# Redesigning a nanobody against a Nocardia alpha/beta hydrolase

The surface this nanobody covered on its target, an alpha/beta hydrolase from Nocardia, was a largely hydrophobic helical face, edged with charged side chains and flanked by loops. All structures and outcomes here came from computation, not experiment.

Target sequence: MLALAAATSYTGADDRPDFAAPIYPPTWHEYRVPADAPPLFLCFAAEDPGDGVLEGNLALHRAWRAADAPVELHAYERGGHGFAERAMGLPCDTWMDRYLDWVRMHGF

Starting nanobody, numbered sequentially like the target: EVQLVESGGGLVQPGGSLRLSCAASGVTSSIIAMGWFRQAPGKGREFVATHYFHSSYSRTNYADSVKGRFTISRDNAGNSVYLQMNSLRAEDTAVYYCLFVAIYRGGYWYVVPYWGQGTQVTVSS

A model of the two together, with the target as the first chain:
Amino acid sequence: MLALAAATSYTGADDRPDFAAPIYPPTWHEYRVPADAPPLFLCFAAEDPGDGVLEGNLALHRAWRAADAPVELHAYERGGHGFAERAMGLPCDTWMDRYLDWVRMHGF
Amino acid sequence: EVQLVESGGGLVQPGGSLRLSCAASGVTSSIIAMGWFRQAPGKGREFVATHYFHSSYSRTNYADSVKGRFTISRDNAGNSVYLQMNSLRAEDTAVYYCLFVAIYRGGYWYVVPYWGQGTQVTVSS
């Protein structure tokens, strides 16, 4: 499924706003950002060894920005792949705080 | 459909206490964070407390204005979150909203926030 490439399509079917935060997604797909693309939150670690994680997230952010769609990016230096699942003792441990700040800013 | 229902609000005198509850239903994925936000008339929604937990990791944060007075907790057996509010002050008057953050896994991982409908807390003599 290429849902991210077309937009954050699966976040709720009917009346729920689409706020999505793909977590260190590995992607190399070409992005076609719709004019009404939903707000996007991205986070990853720059040292993530996953193929397509570093460059894919940067490209995804650029694509959203080019479409004037709301997007936030947190690129942490360290943490590796999967930092959201465990305590790293690193700045990336705060990613949920940054996400919740972003959610609050949008005023659900 | 995911629904969150807050309860436990009301009118209380300064220095008093209240315990808020929030129960989630219809959740089909893992909950990794719970929290409380509040909104006073004419203001934006303000962070109060959050509890992030996923796998073997957990972290609790409080707004500076409530540290030492408020305690967030959750039900180990269910999808409920609580806020114990002690030493209440007039500036704590607000509609309190609970927040649950679910994580979904399919081709890639992503998170979705769910908000409750709100419960009024009024601190007045």

CDR1, CDR2 and part of the framework lay against the target's helical W95, M96, D97, L100 and R104. CDR2 also reached the target's A84–A87 loop, while CDR3 paired backbone to backbone with its A21 and I23. Each round altered the incumbent, the best design up to that point.

## Round 1: A33W and Y110L

In CDR1, A33 packed on target M96; in CDR3, Y110 grazed target A21–I23. The variant's predicted interaction lost strength against the incumbent. W33 added target L100 and L110 met target A3, but binder T50 and Y52 lost target L100 and W95, respectively. The indole may have crowded its neighbours.

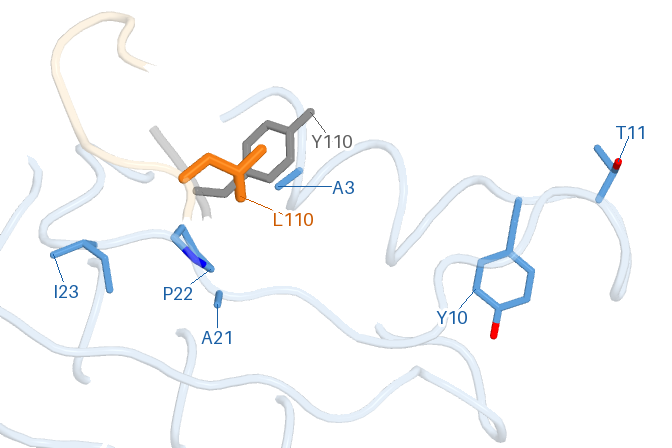
Y110L near target A3 and A21–I23, with the old side chain gray, the new orange and target residues blue. Only one of the repeated predictions is pictured each time, with dashes for its possible hydrogen bonds; the text follows the consensus of the predictions, so the two can differ.

## Round 2: S55G and W109Y

CDR2's S55 brushed target E85, while CDR3's W109 packed on target Y24 and E85 and bonded backbone to backbone with I23. This pair was predicted to bind more tightly than the incumbent, and both replacements were kept. Y109 preserved those contacts with a smaller ring, and G55 made no steady ones, leaving the gain unexplained.

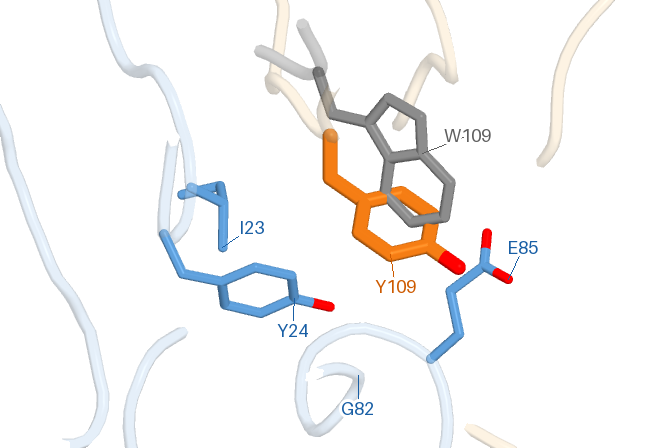
W109Y beside target I23, Y24 and E85.

## Round 3: H54Y and L99Y

H54 in CDR2 rested on target R86 and A87, and the binder's L99 in CDR3 skimmed target L100. We expected far weaker binding than the incumbent's. No reliable complex emerged, so overcrowding by either tyrosine remained a guess.

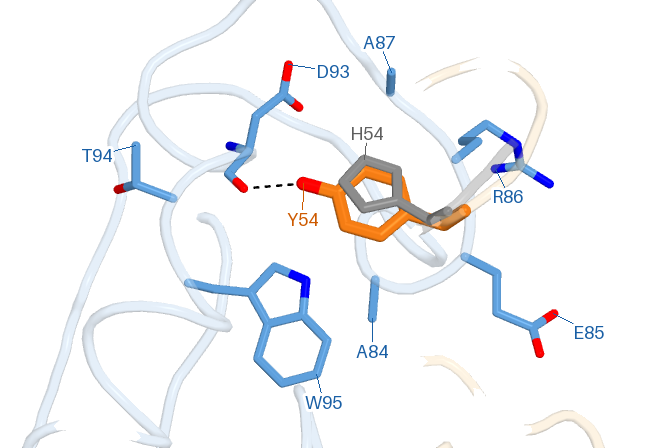
H54Y at the target's A84–A87 loop.

## Round 4: Y52R and P113Y

CDR2's Y52 packed on target M96 and D97, hydrogen-bonding to the latter; CDR3's P113 lay on target F19. The pair lost heavily to the incumbent on predicted binding. The model could not place it convincingly, though charge beside methionine or a large ring at 113 could have been costly.

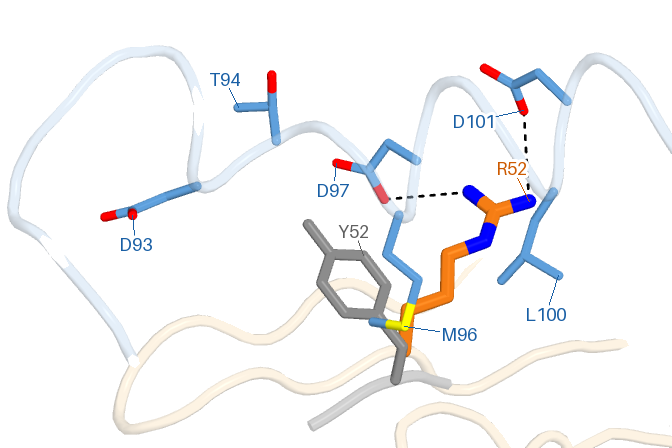
Y52R near target M96, D97 and L100.

## Round 5: G106F and Y110F

Within CDR3, G106 grazed target L2 and Y110 packed on target A3. The variant behaved in the model as the incumbent's equal and was not kept. F106 only brushed target M1, and F110 retained A3, suggesting that the tyrosine hydroxyl mattered little.

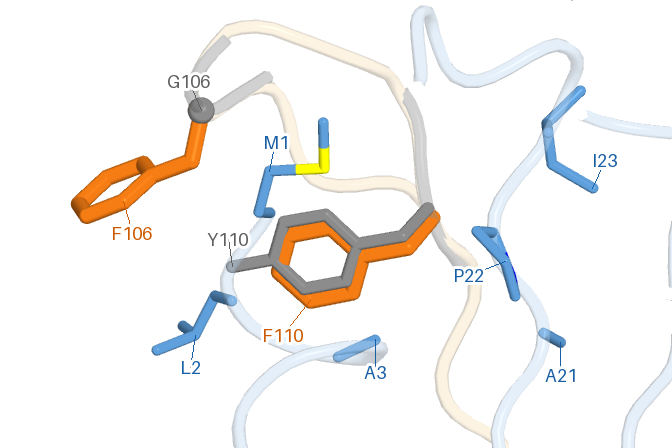
G106F and Y110F near target M1, L2 and A3.

## Round 6: S56G and I103L

S56 in CDR2 had no steady partner, and I103 in CDR3 lightly touched target A84 and W95. The predicted interaction gained strength, making this the incumbent. G56 stayed free and L103 merely grazed A84, so contacts offered no explanation; glycine may have eased the CDR2 turn.

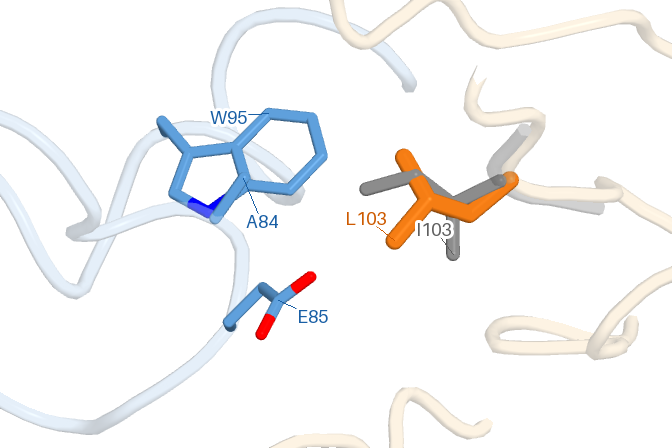
I103L beside target A84, E85 and W95.

## Round 7: Y52F and Y57M

In CDR2, Y52 now hydrogen-bonded to target W95 and packed on M96, while Y57 lay on target D93. Computed binding was indistinguishable from that of the incumbent, which stayed. F52 held M96 without the hydrogen bond, and M57 moved to target A87. Packing seemed more important than the hydroxyl at 52.

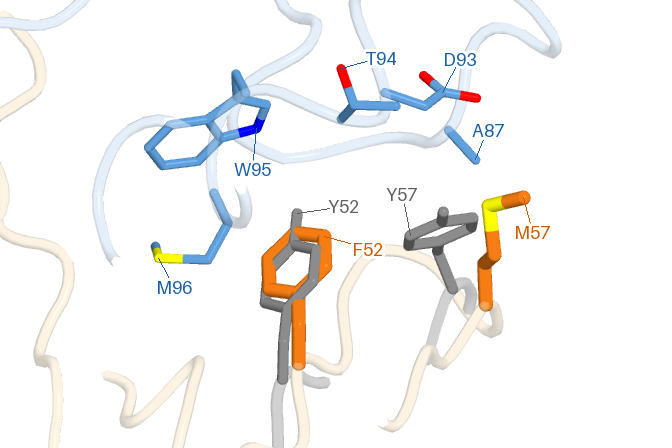
Y52F and Y57M near target A87, D93, W95 and M96.

## Round 8: Y108G and P113L

CDR3's Y108 covered target L2, P22, P25 and P26 and hydrogen-bonded to the backbone of A3 and L4; P113 skimmed target Y99. We expected binding on par with the incumbent's, and neither replacement was kept. G108 only grazed P26, while L113 packed on target F19 and V103. Either leucine compensated or the tyrosine contributed little.

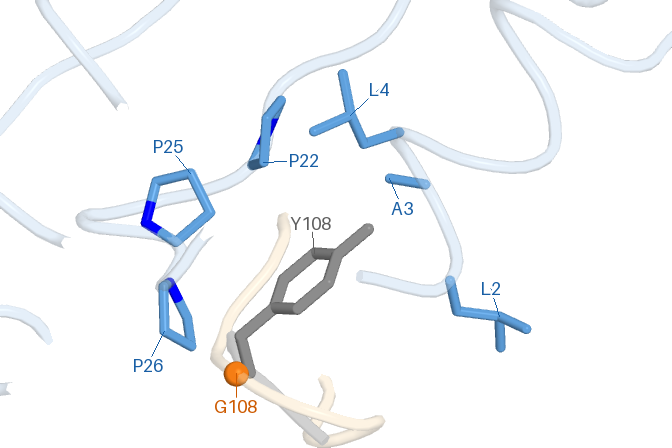
Y108G near target L2–L4, P22, P25 and P26.

## Round 9: A33Y and Y57F

Binder A33 sat on target M96, and binder Y57 on target D93. The pair was predicted to lose to the incumbent by a wide margin. Y33 reached target L100 and F57 just brushed target A87, while binder T50 lost L100 and framework F47 and N61 lost target R104 and D97, respectively. As in round 1, a ring at 33 may have displaced its neighbours.

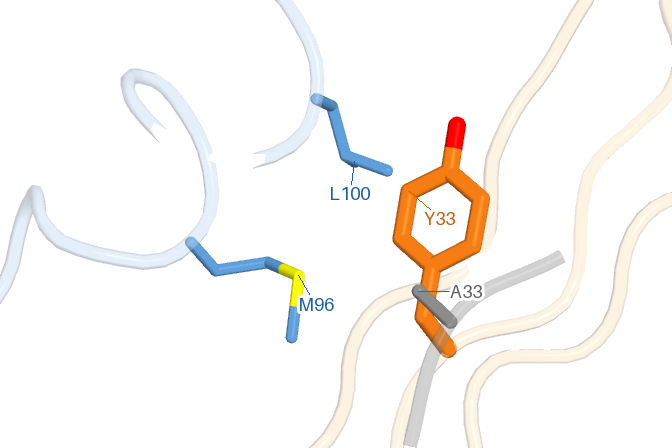
A33Y against target M96 and L100.

## Round 10: R59Q and Y108R

CDR2's R59 formed a salt bridge with target D97, and binder Y108 spanned the target's N-terminus and nearby prolines. The variant was modelled as a poorer binder than the incumbent. Neutral Q59 scarcely reached D97; R108 kept target L2 and P26, bonding to the latter's backbone. The lost bridge, or charge on a nonpolar patch, could have been responsible.

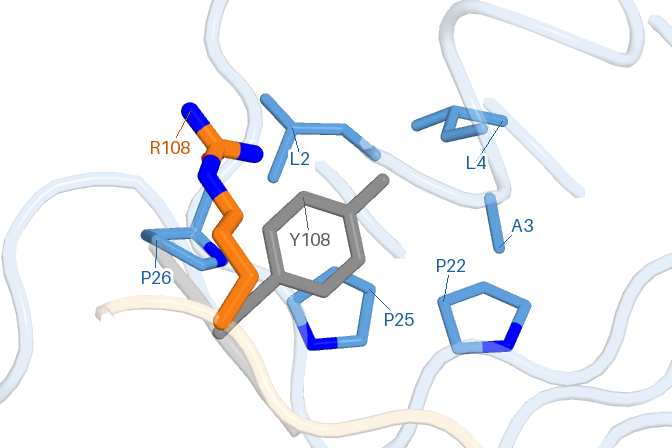
Y108R near target L2, P22, P25 and P26.

## Round 11: H54M and Y110L

Binder H54 packed on target E85, and binder Y110 on target A3. The predicted interaction weakened against the incumbent's. L110 kept A3, and M54 spread across target A84, E85, R86 and D93. Methionine perhaps covered polar groups without satisfying them, although Y110L had also accompanied the setback in round 1.

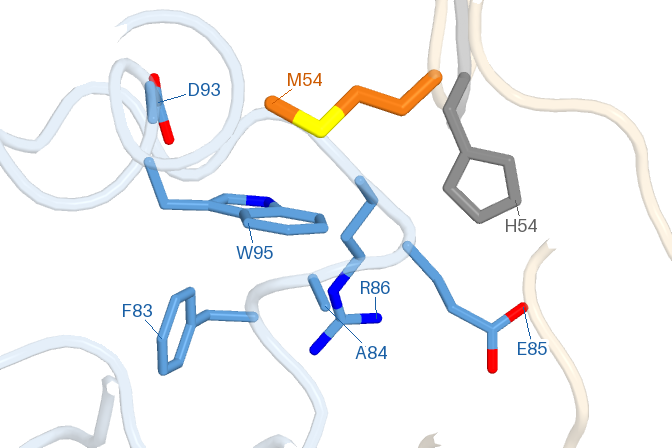
H54M among target A84, E85, R86 and D93.

## Round 12: Y52I and H54N

Binder Y52 contacted target W95 and M96, with binder H54 on target E85. This pair was predicted to be tighter than the incumbent and replaced it. I52 packed on target M96, D97 and L100, and N54 hydrogen-bonded to the target's A84 backbone. Binder Y57 took over bonding to D97 from R59 and N61. An aliphatic group on the helix and an amide at the loop plausibly fitted better.

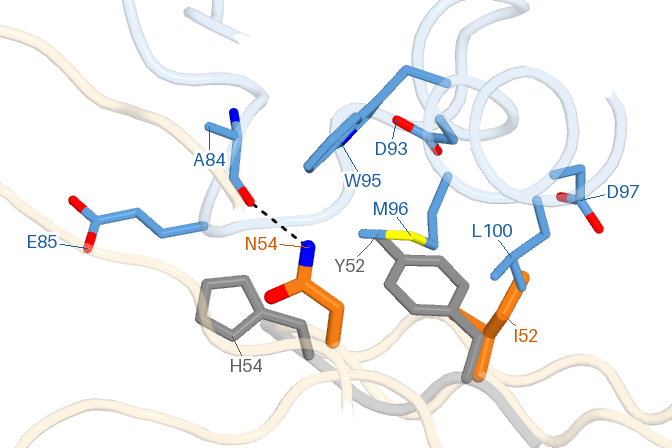
Y52I and H54N near target A84, M96, D97 and L100.

## Round 13: F53D and Y108G

CDR2's F53 had no steady partner; binder Y108 packed on target L4, P22, P25 and P26 and bonded to the A3 and L4 backbone. We expected binding to match the incumbent's, so nothing changed. D53 found no partner and G108 only grazed P26, again suggesting that the tyrosine was dispensable.

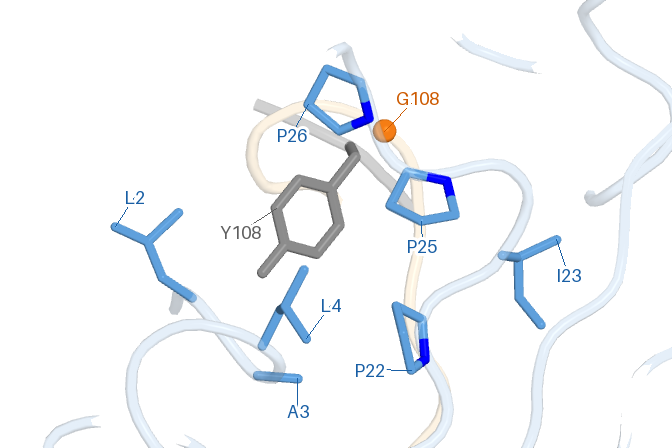
Y108G beside target L4, P22, P25 and P26.

## Round 14: Y108I and P113A

Binder Y108 held the same patch, and binder P113 rested on target F19. The pair tied with the incumbent on predicted binding and was set aside. I108 packed on target L2 and P26, and A113 retained F19, where a small nonpolar group apparently sufficed.

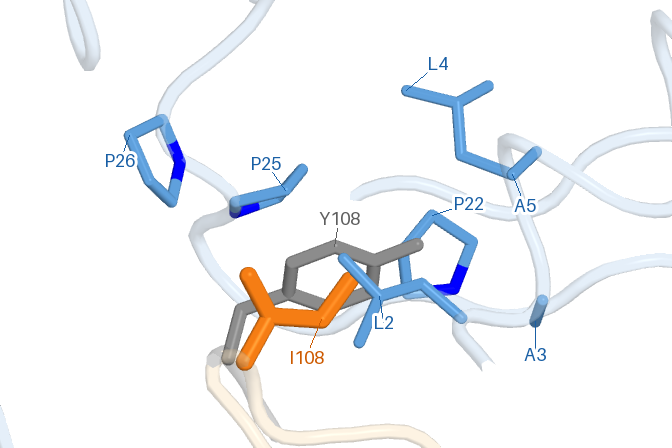
Y108I near target L2 and P26.

## Round 15: Y108I and P113W

The same binder residues were replaced, Y108 on the target's prolines and P113 on its F19. The variant behaved in the model as a severely compromised binder. I108 met target M1 and P26, and W113 engaged target F19, Y99, L100 and V103, but binder A33, R45 and V101 lost target M96, F108 and Y99, respectively. Only position 113 differed from round 14, implicating the tryptophan, which probably wedged the surfaces apart.

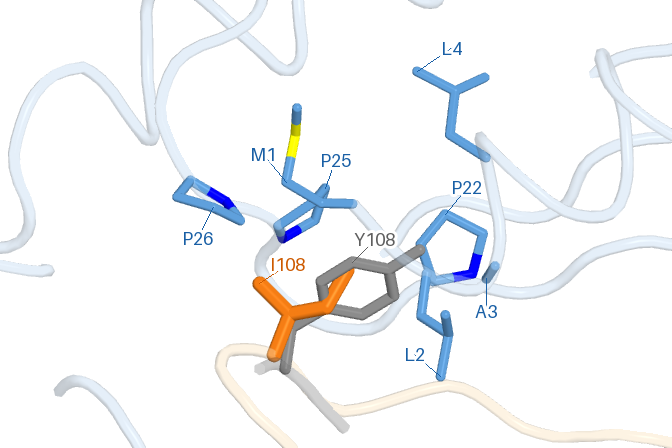
Y108I near target M1 and P26.

## Round 16: R59K and G106Q

Binder R59 now only brushed target D97, and binder G106 grazed target L2. The predicted interaction kept the strength of the incumbent, which remained. K59 formed a salt bridge with D97 and Q106 packed on L2, but binder R105 lost its bridge to target E85, perhaps cancelling any benefit.

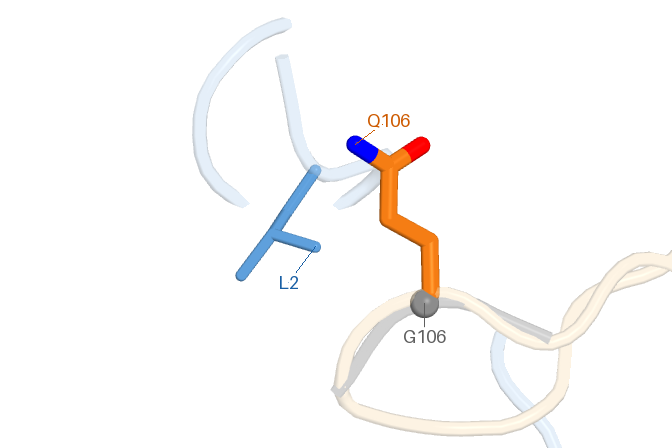
G106Q beside target L2.

## Round 17: Y57W and Y108R

Binder Y57 packed on target D93, T94 and D97, hydrogen-bonding to D97; binder Y108 still covered the proline patch. Modelled binding was far looser than the incumbent's. W57 lay on target A87 and D93 without that bond, R108 shifted to target P26 and H29, and binder G55 lost its backbone bond to A87. The indole may have disturbed CDR2, though Y108R had also accompanied the setback in round 10.

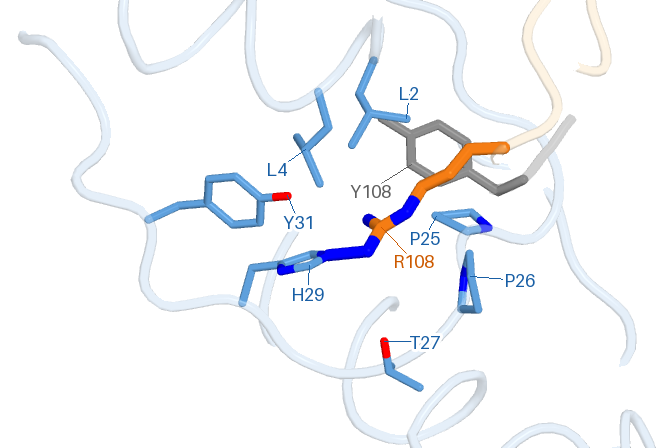
Y108R near target P26 and H29.

## Round 18: I32A and V101N

CDR1's I32 packed on target W95 and M96, and CDR3's V101 on target M96 and Y99. We expected stronger binding than the incumbent's, and both replacements were kept. A32 only grazed M96, N101 packed on Y99 and hydrogen-bonded to it, and binder L103 settled on W95. Trimming 32 may have made room while the amide satisfied the tyrosine hydroxyl.

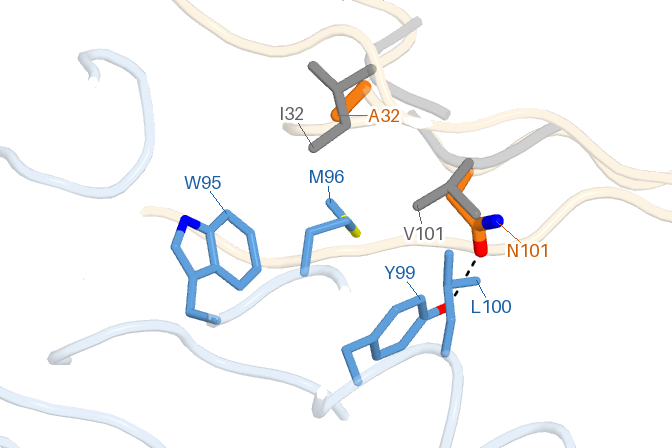
I32A and V101N near target W95, M96 and Y99.

## The final design and what the target wanted

The round 18 design was the best overall, with a confidently modelled interface and far better predicted binding than the start. It carried I32A, Y52I, H54N, S55G, S56G, V101N, I103L and W109Y.

Final sequence: EVQLVESGGGLVQPGGSLRLSCAASGVTSSIAAMGWFRQAPGKGREFVATHIFNGGYSRTNYADSVKGRFTISRDNAGNSVYLQMNSLRAEDTAVYYCLFNALYRGGYYYVVPYWGQGTQVTVSS

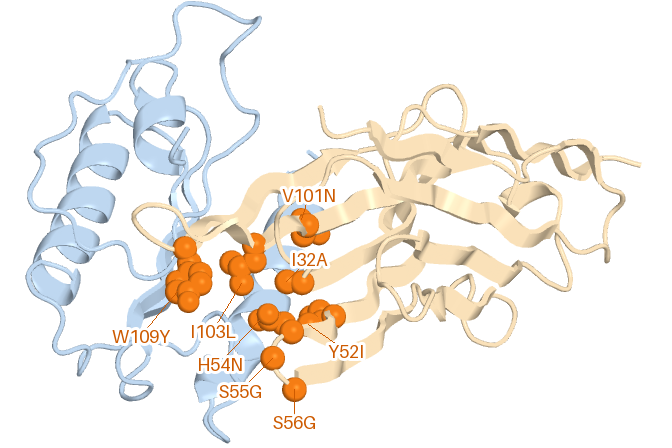
The final complex, with the target pale blue, the binder pale orange and side chains differing from the start as orange spheres.

The predictions favored compact side chains against the target's W95, M96 and L100: alanine at binder 32 and 33, isoleucine at 52 and leucine at 103. They favored polar partners nearby, with binder N54 on the target's A84 backbone, Y57 on D97 and N101 on Y99, and glycines at binder 55 and 56. Binder Y109 and V111 maintained backbone pairing with target I23 and A21, while the untested framework residues F37, F47, R45 and W115 covered target R104 and F108. Because replacements came in pairs, most individual preferences remained inferences.

The clearest thing to avoid was tryptophan at binder 113, where proline, alanine and leucine were tolerated. Variants with aromatics at 33, tyrosine or methionine at 54, tryptophan at 57 or arginine at 52 or 108 were also disfavored. Position 108 otherwise accepted even glycine, so the predictions favored a close, uncrowded fit on the helix over extra contact at its edges.